The target is a bacterial cytoplasmic protein.

Target sequence: MQSAKLLDNEKPILWMGSSLEDLLEFPDMARREAGYQLSRVQHDLDPERWKDFKTVGAGVREIIISEEGGAFRVMYVAKFEEAVYVLHSFQKKTQQTSKHDKQVATRRYKQVLAEQSKRRKDG

Starting minibinder: MDKELKELMELFERYKREKTKEAEEKFVKGPREFVKRLSKSPMAEQERIMQRFVPVLASAYLERKKK

A model of the two together, with the target as the first chain:
């Protein structure tokens, strides 16, 4: 009776700020793996290597990529129905994520929350 | 934006047909300025355009691992 919206097993990706440009600057295999792991997330799967990053925000995760001698990270949040939001793509320079990278991701997470309220009218 | 979107779509179709590193690189690296403007676009436009990058990268990853 009611038109049921089809469940979307392939969530679209929305890139916050420069997160796409930064990901595209990764070395070839890191870039390709980032895309592969995000493709898994779009199909409601976990990335193969990831960790929670709750200090940035609820539901935020960090995809862990080790390619071509470097450590790369892609922070995202996928708890929203309409999209996977990529918050920050960066090369990790130390074992701990830098204060700068955390601040970038946190700022963009807050932008996602604000855009969510506007887009849904919360209403 | 229309011209740049059309060019991006043509590069995407080329990659789907060829699956070569050259086609991947043209798609991924060609529209650098377009990517900057895309982050300023309405969410709906971002969504449409962004649907192309991840499939290309994922395909390239899987092609690389076959051999």
């Amino acid at each position: 009776m009611q038109s049921a919206k089809l469940l979307d097993n392939e969530k679209p990706i929305l890139w916050m700020g420069s997160s796409l440009e930064d990901l595209l600057e990764f070395p070839d295999m890191a870039r390709r793996e980032a895309g592969y792991q995000l493709s898994r997330v779009q199909h409601d799967l976990d990335p193969e290597r990831w960790k929670d990053f709750k200090t940035v925000g609820a539901g935020v995760r960090e995809i862990i990529i080790s390619e071509e001698g470097g450590a790369f990270r892609v922070m995202y949040v996928a708890k929203f129905e309409e999209a996977v939001y990529v918050l920050h793509s960066f090369q990790k320079k130390t074992q701990q994520t830098s204060k700068h990278d955390k601040q970038v991701a946190t700022r963009r997470y807050k932008q996602v929350l604000a855009e969510q309220s506007k887009r849904r009218k919360d209403g | 934006m229309d011209k740049e979107l059309k060019e991006l779509m043509e590069l995407f179709e080329r990659y789907k047909r060829e699956k070569t590193k050259e086609a991947e690189e043209k798609f991924v690296k060609g529209p650098r300025e377009f990517v900057k403007r895309l982050s300023k676009s309405p969410m709906a436009e971002q969504e449409r355009i962004m649907q192309r990058f991840v499939p290309v990268l994922a395909s390239a990853y899987l092609e690389r691992k076959k051999k």

Nothing here was measured: all structures and effects on binding are computed predictions.

## Step 1: Y61R

Y61R is predicted to hurt binding badly. Binder Tyr61, in helix 3, lies against target Met29, Arg32, Glu33 and Tyr36, whereas the arginine variant cannot be placed reliably. Trading an aromatic ring for a positive charge beside target Arg32 is the likely problem.

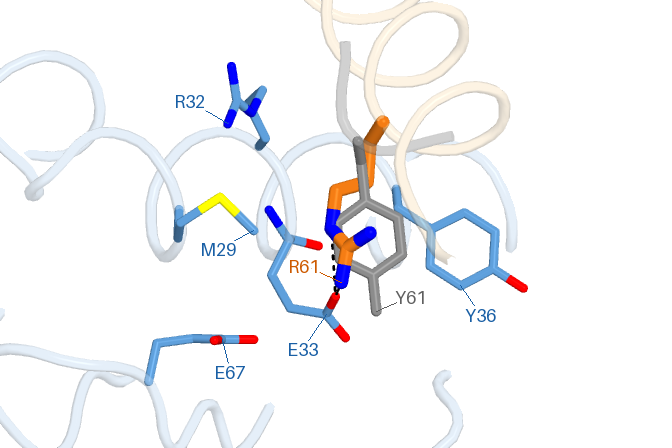
Y61R, with the old side chain in gray, the new one in orange, and target Met29, Arg32, Glu33 and Tyr36 in blue. Each close-up shows one of several predicted models, with close polar atoms joined by dashes; the discussion ignores those that don't recur across predictions.

## Step 2: V54Y

The next mutation is V54Y, and the modelled outcome is a steep decline. Binder Val54, in helix 3, nestles among target Ile13, Trp15, Gly35, Leu38 and Ser39. Tyrosine is probably too large for that space, and no convincing complex emerges.

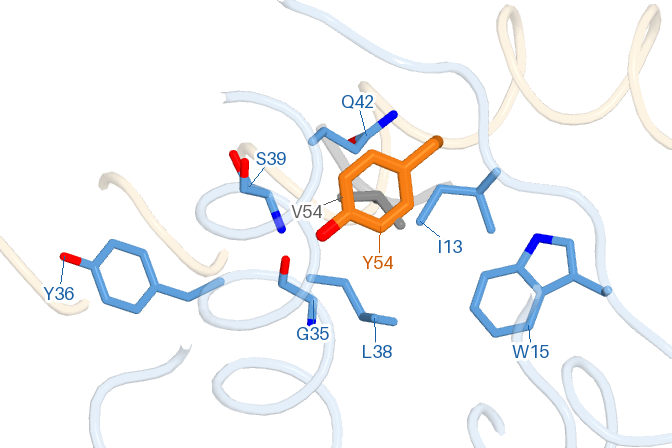
V54Y laid onto the earlier pose, with target Ile13, Trp15, Gly35, Leu38 and Ser39.

## Step 3: K26R

For K26R, the computed result is a loss relative to the running best. Neither side chain at this helix 2 position keeps a target contact. Binder Lys29 is no longer near the like-charged target Arg31, but that does not explain a loss.

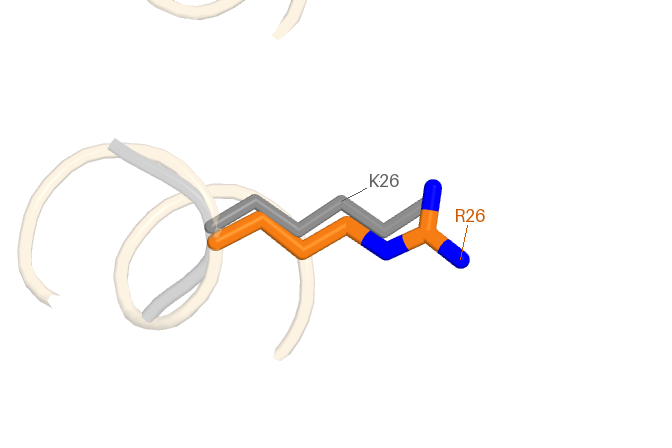
K26R, with no target residue close enough to draw.

## Step 4: E24D

Bearing E24D, the binder is predicted to bind less strongly. Its Glu24, in helix 2, forms salt bridges with target Arg31 and Arg32, while the shorter aspartate sits near the negative target Asp28. The binder shifts and its Tyr15 gains hydrogen bonds to target Asp28 and Arg31, apparently too little to compensate.

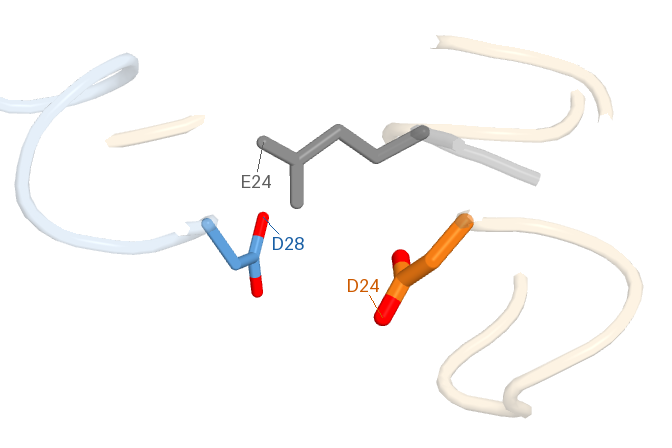
E24D beside target Asp28, with the old binder laid onto the new pose.

## Step 5: A60L

With A60L, the binder is expected to bind far less tightly. Its Ala60, in helix 3, rests against target Arg32, and leucine leaves the binding mode uncertain. There is probably too little room for the extra carbons.

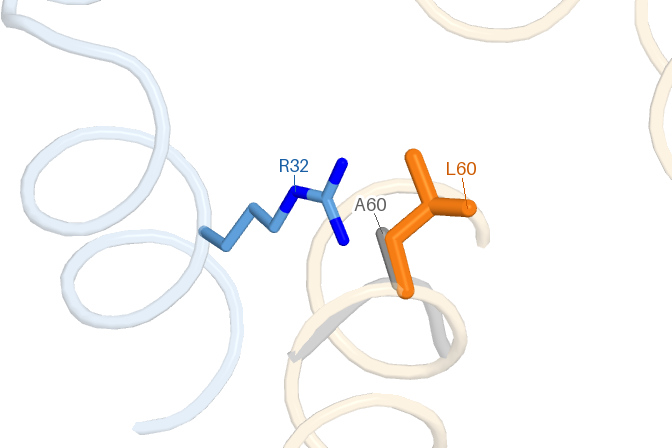
A60L beside target Arg32.

## Step 6: M43K

M43K helps predicted binding and becomes the running best. Binder Met43, early in helix 3, touches target Leu14 and Glu115. Lysine instead forms a hydrogen bond to the backbone of target Gly17 and a salt bridge with target Glu21, both natural partners for its amino group.

The binder also repositions: its Val35 and Leu38 meet target Leu24, while its Glu24 loses the bridges to target Arg31 and Arg32. The gain may reflect both the polar anchor and the new packing.

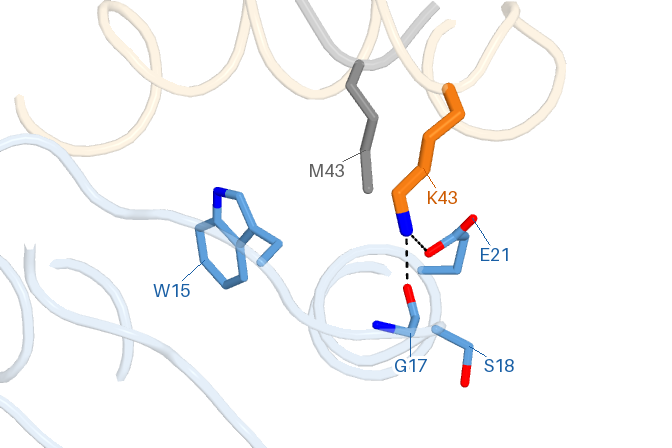
M43K near target Gly17 and Glu21, with the old binder laid onto the new pose.

## Step 7: S39L

S39L is added, and the modelled outcome is an improvement. Binder Ser39, in helix 2, only grazes target Leu24, whereas leucine settles against target Glu21 and Leu24. Binder Met50 and Phe53 also gain contact with that leucine, suggesting a better filled hydrophobic cluster, and binder Phe27 meets target Arg32. M43K+S39L is carried forward.

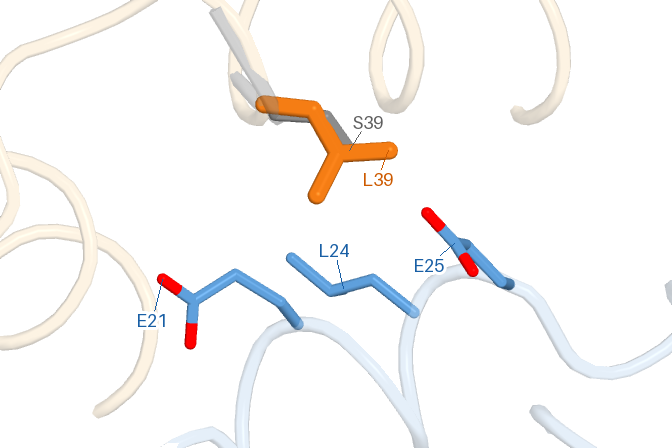
S39L with target Glu21, Leu24 and Glu25.

## Step 8: A58V

For A58V, the prediction is a large loss against the running best. Binder Ala58, in helix 3, sits against target Tyr36, and the valine variant finds no dependable placement. A branched side chain may keep the helices from approaching closely.

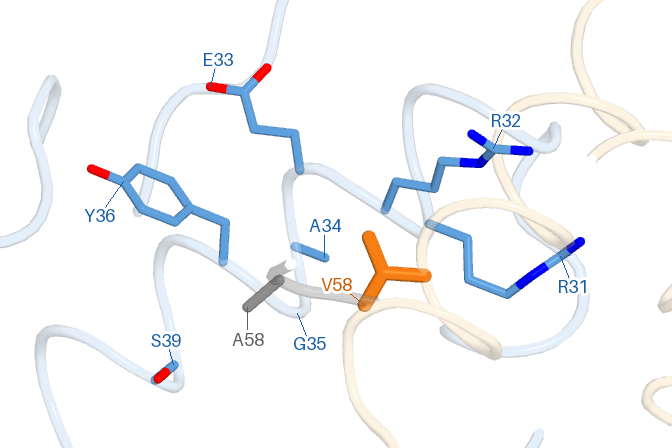
A58V laid onto the earlier pose, with target residues including Gly35 and Tyr36.

## Step 9: K43G

Bearing K43G, the binder is modelled as binding much less strongly. Glycine loses the lysine's links to target Gly17 and Glu21. The binder moves, and its Phe27 and Phe53 leave target Arg32 and Leu24, respectively. This supports an anchoring role for the lysine, though glycine may also loosen the helix.

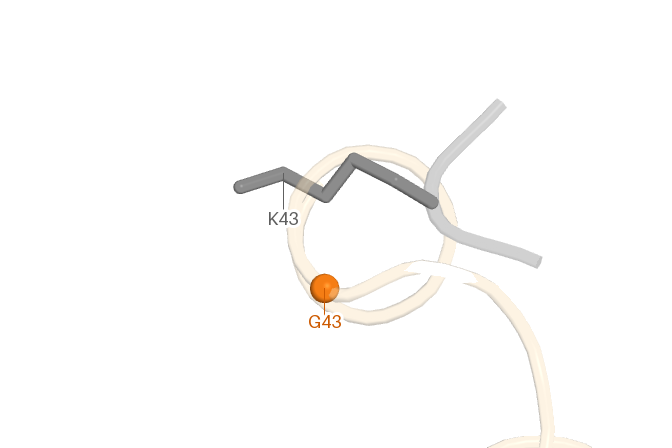
K43G, with the old binder laid onto the new pose and no target residue near enough to draw.

## Step 10: Y61F

With Y61F, binding is expected to be far weaker. Binder Tyr61 now contacts target Arg32, Glu33 and Tyr36, and phenylalanine yields no trustworthy complex. Only a hydroxyl is removed, and these packing contacts do not explain so large an effect.

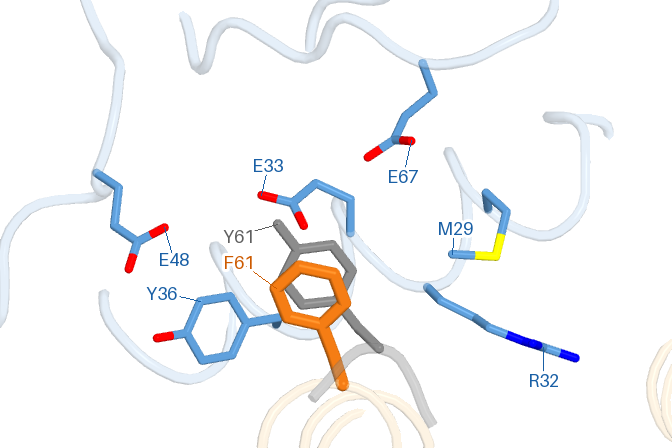
Y61F with target Met29, Arg32, Glu33 and Tyr36.

## Step 11: P31E

P31E greatly helps predicted binding. Binder Pro31, in helix 2, only skims target Asp28, Arg31 and Arg32. Glutamate forms salt bridges with both arginines, which binder Glu24 engaged in the starting design. Binder Arg32 also pairs with target Asp28, and binder Gln46 reaches target Leu20.

Charge complementarity is a likely cause, and removing a proline may also make the helix more regular. The running best becomes M43K+S39L+P31E.

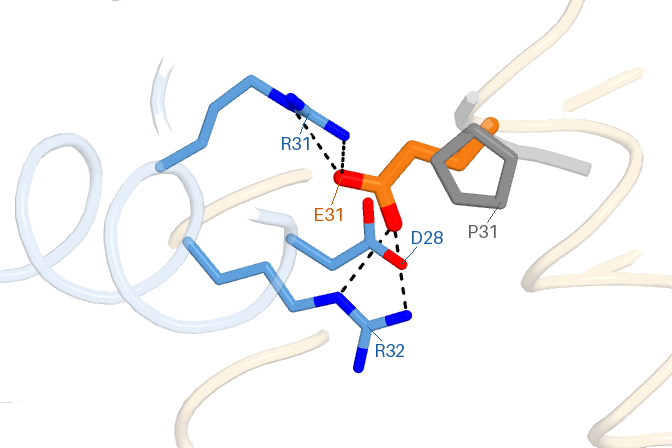
P31E with target Asp28, Arg31 and Arg32.

## Step 12: A58L

The mutation A58L brings a sharp decline in computed binding. Leucine gives up the alanine's contact with target Tyr36 and merely brushes target Arg31 and Gly35. As the binder shifts, its Gln46 and Met50 come away from target Leu20 and Leu24, respectively. As with valine, crowding seems likely.

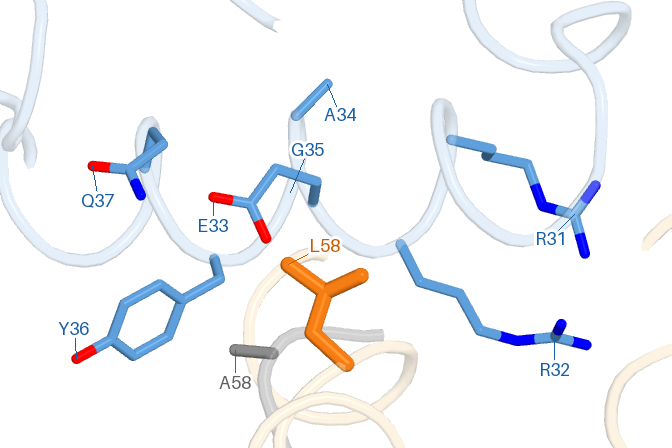
A58L with target residues including Arg31, Gly35 and Tyr36.

## Step 13: L62I

For L62I, predicted binding is about level with the running best, so leucine stays. Both side chains lean on target Tyr36 from helix 3, suggesting that this hydrophobic contact tolerates different branching.

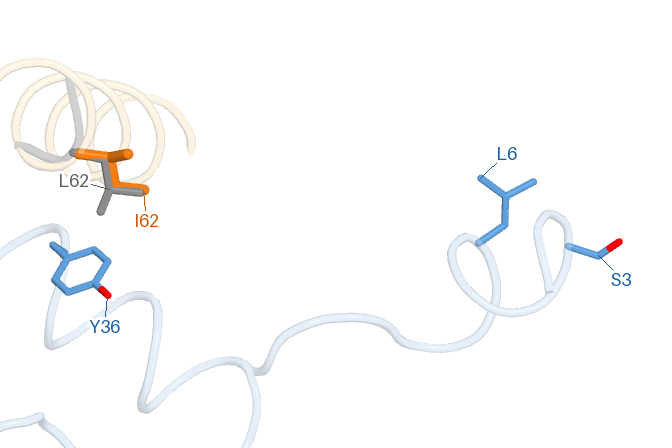
L62I with target Ser3, Leu6 and Tyr36.

## Step 14: Y61F

Bearing Y61F, now on top of M43K+S39L+P31E, the binder has roughly unchanged predicted strength, and tyrosine is kept. Either ring contacts target Met29, Arg32, Glu33 and Tyr36. Only P31E separates this variant from that of step 10, so the glutamate may steady the complex enough to make the hydroxyl dispensable.

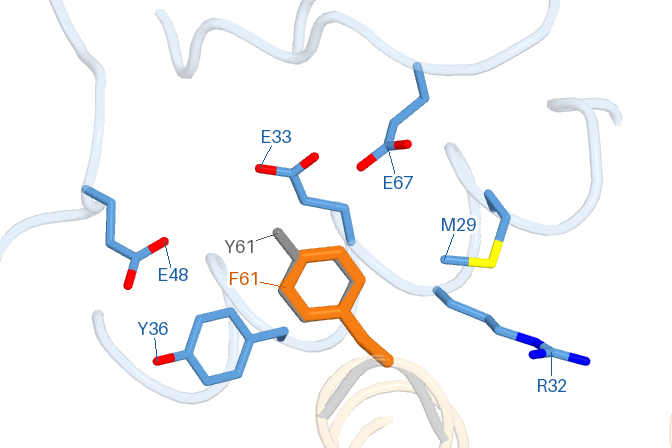
Y61F among target Met29, Arg32, Glu33 and Tyr36.

## Step 15: P55K

With P55K, the binder is expected to bind about as tightly. Its Pro55, in helix 3, hardly reaches target Asn9. Lysine adds a salt bridge to target Glu10, while binder Gln46 loses target Leu20. The changes may cancel, or the bridge may be worth little in water. The mutation is not kept.

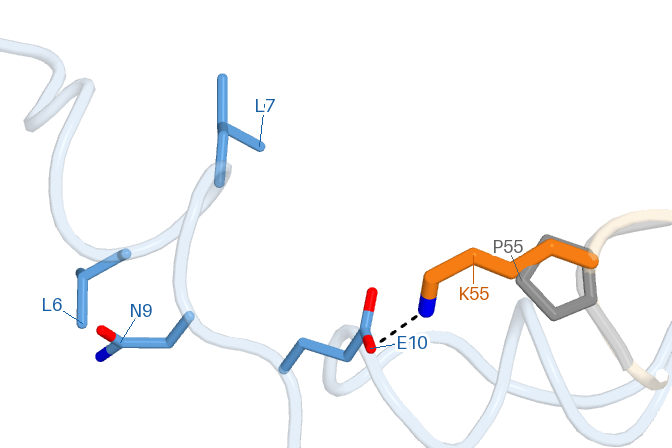
P55K with target Leu6, Leu7, Asn9 and Glu10.

## Step 16: R64A

R64A neither clearly helps nor hurts modelled binding and is left out. Both residues touch target Met29 from near the end of helix 3, so the arginine's length and charge appear to add little.

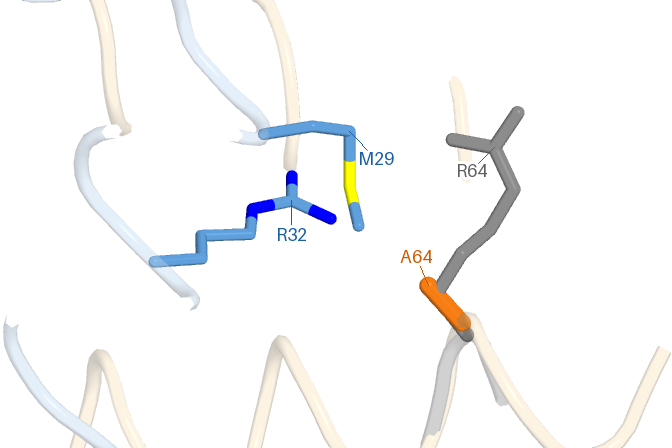
R64A with target Met29 and Arg32.

## Step 17: A60G

The mutation is A60G, and the predicted outcome is essentially no change. Binder Ala60 rests on target Arg32, which glycine scarcely touches. Together with A60L, this suggests that being small matters more here than the methyl contact. Alanine is retained.

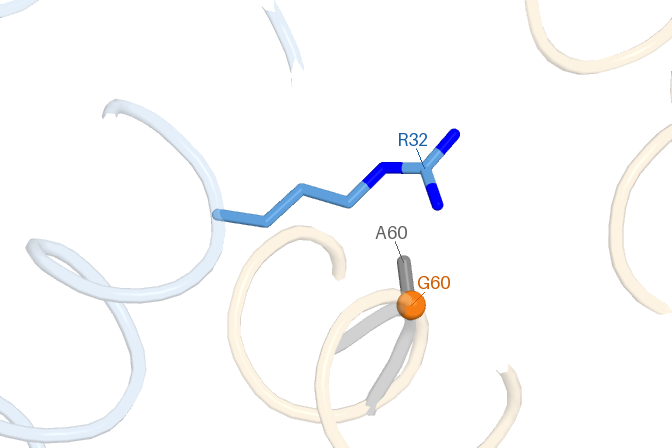
A60G beside target Arg32.

The best design overall is M43K+S39L+P31E, predicted to bind far better than the start: MDKELKELMELFERYKREKTKEAEEKFVKGEREFVKRLLKSPKAEQERIMQRFVPVLASAYLERKKK

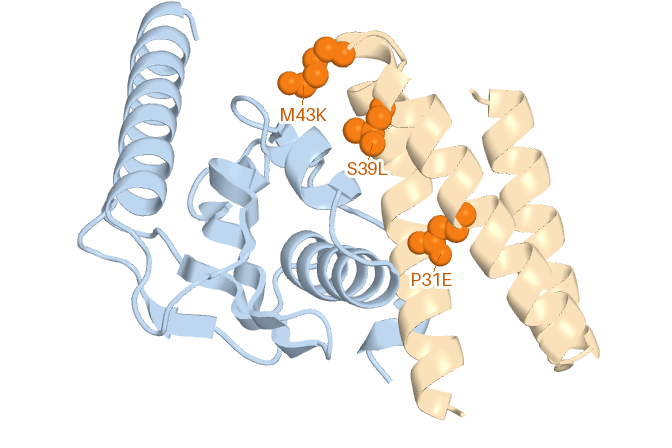
The final complex, with the target in pale blue, the binder in pale orange and side chains that differ from the start as orange spheres.

Against this target, the predictions favor a binder with well-placed charges around a hydrophobic center. That means glutamate at binder position 31 for target Arg31 and Arg32, and lysine at 43 for target Glu21 and the Gly17 backbone. Leucine at 39 joins binder Val35, Leu38, Met50 and Phe53 around target Leu24.

Along binder helix 3, they favor a compact valine at 54, alanine at 58, a small residue at 60 and an aromatic ring at 61, where tyrosine is safer than phenylalanine. Positions 55, 62 and 64 each tolerate the one alternative tried. The predictions argue against added bulk at 54, 58 or 60, arginine at 61 and glycine at 43.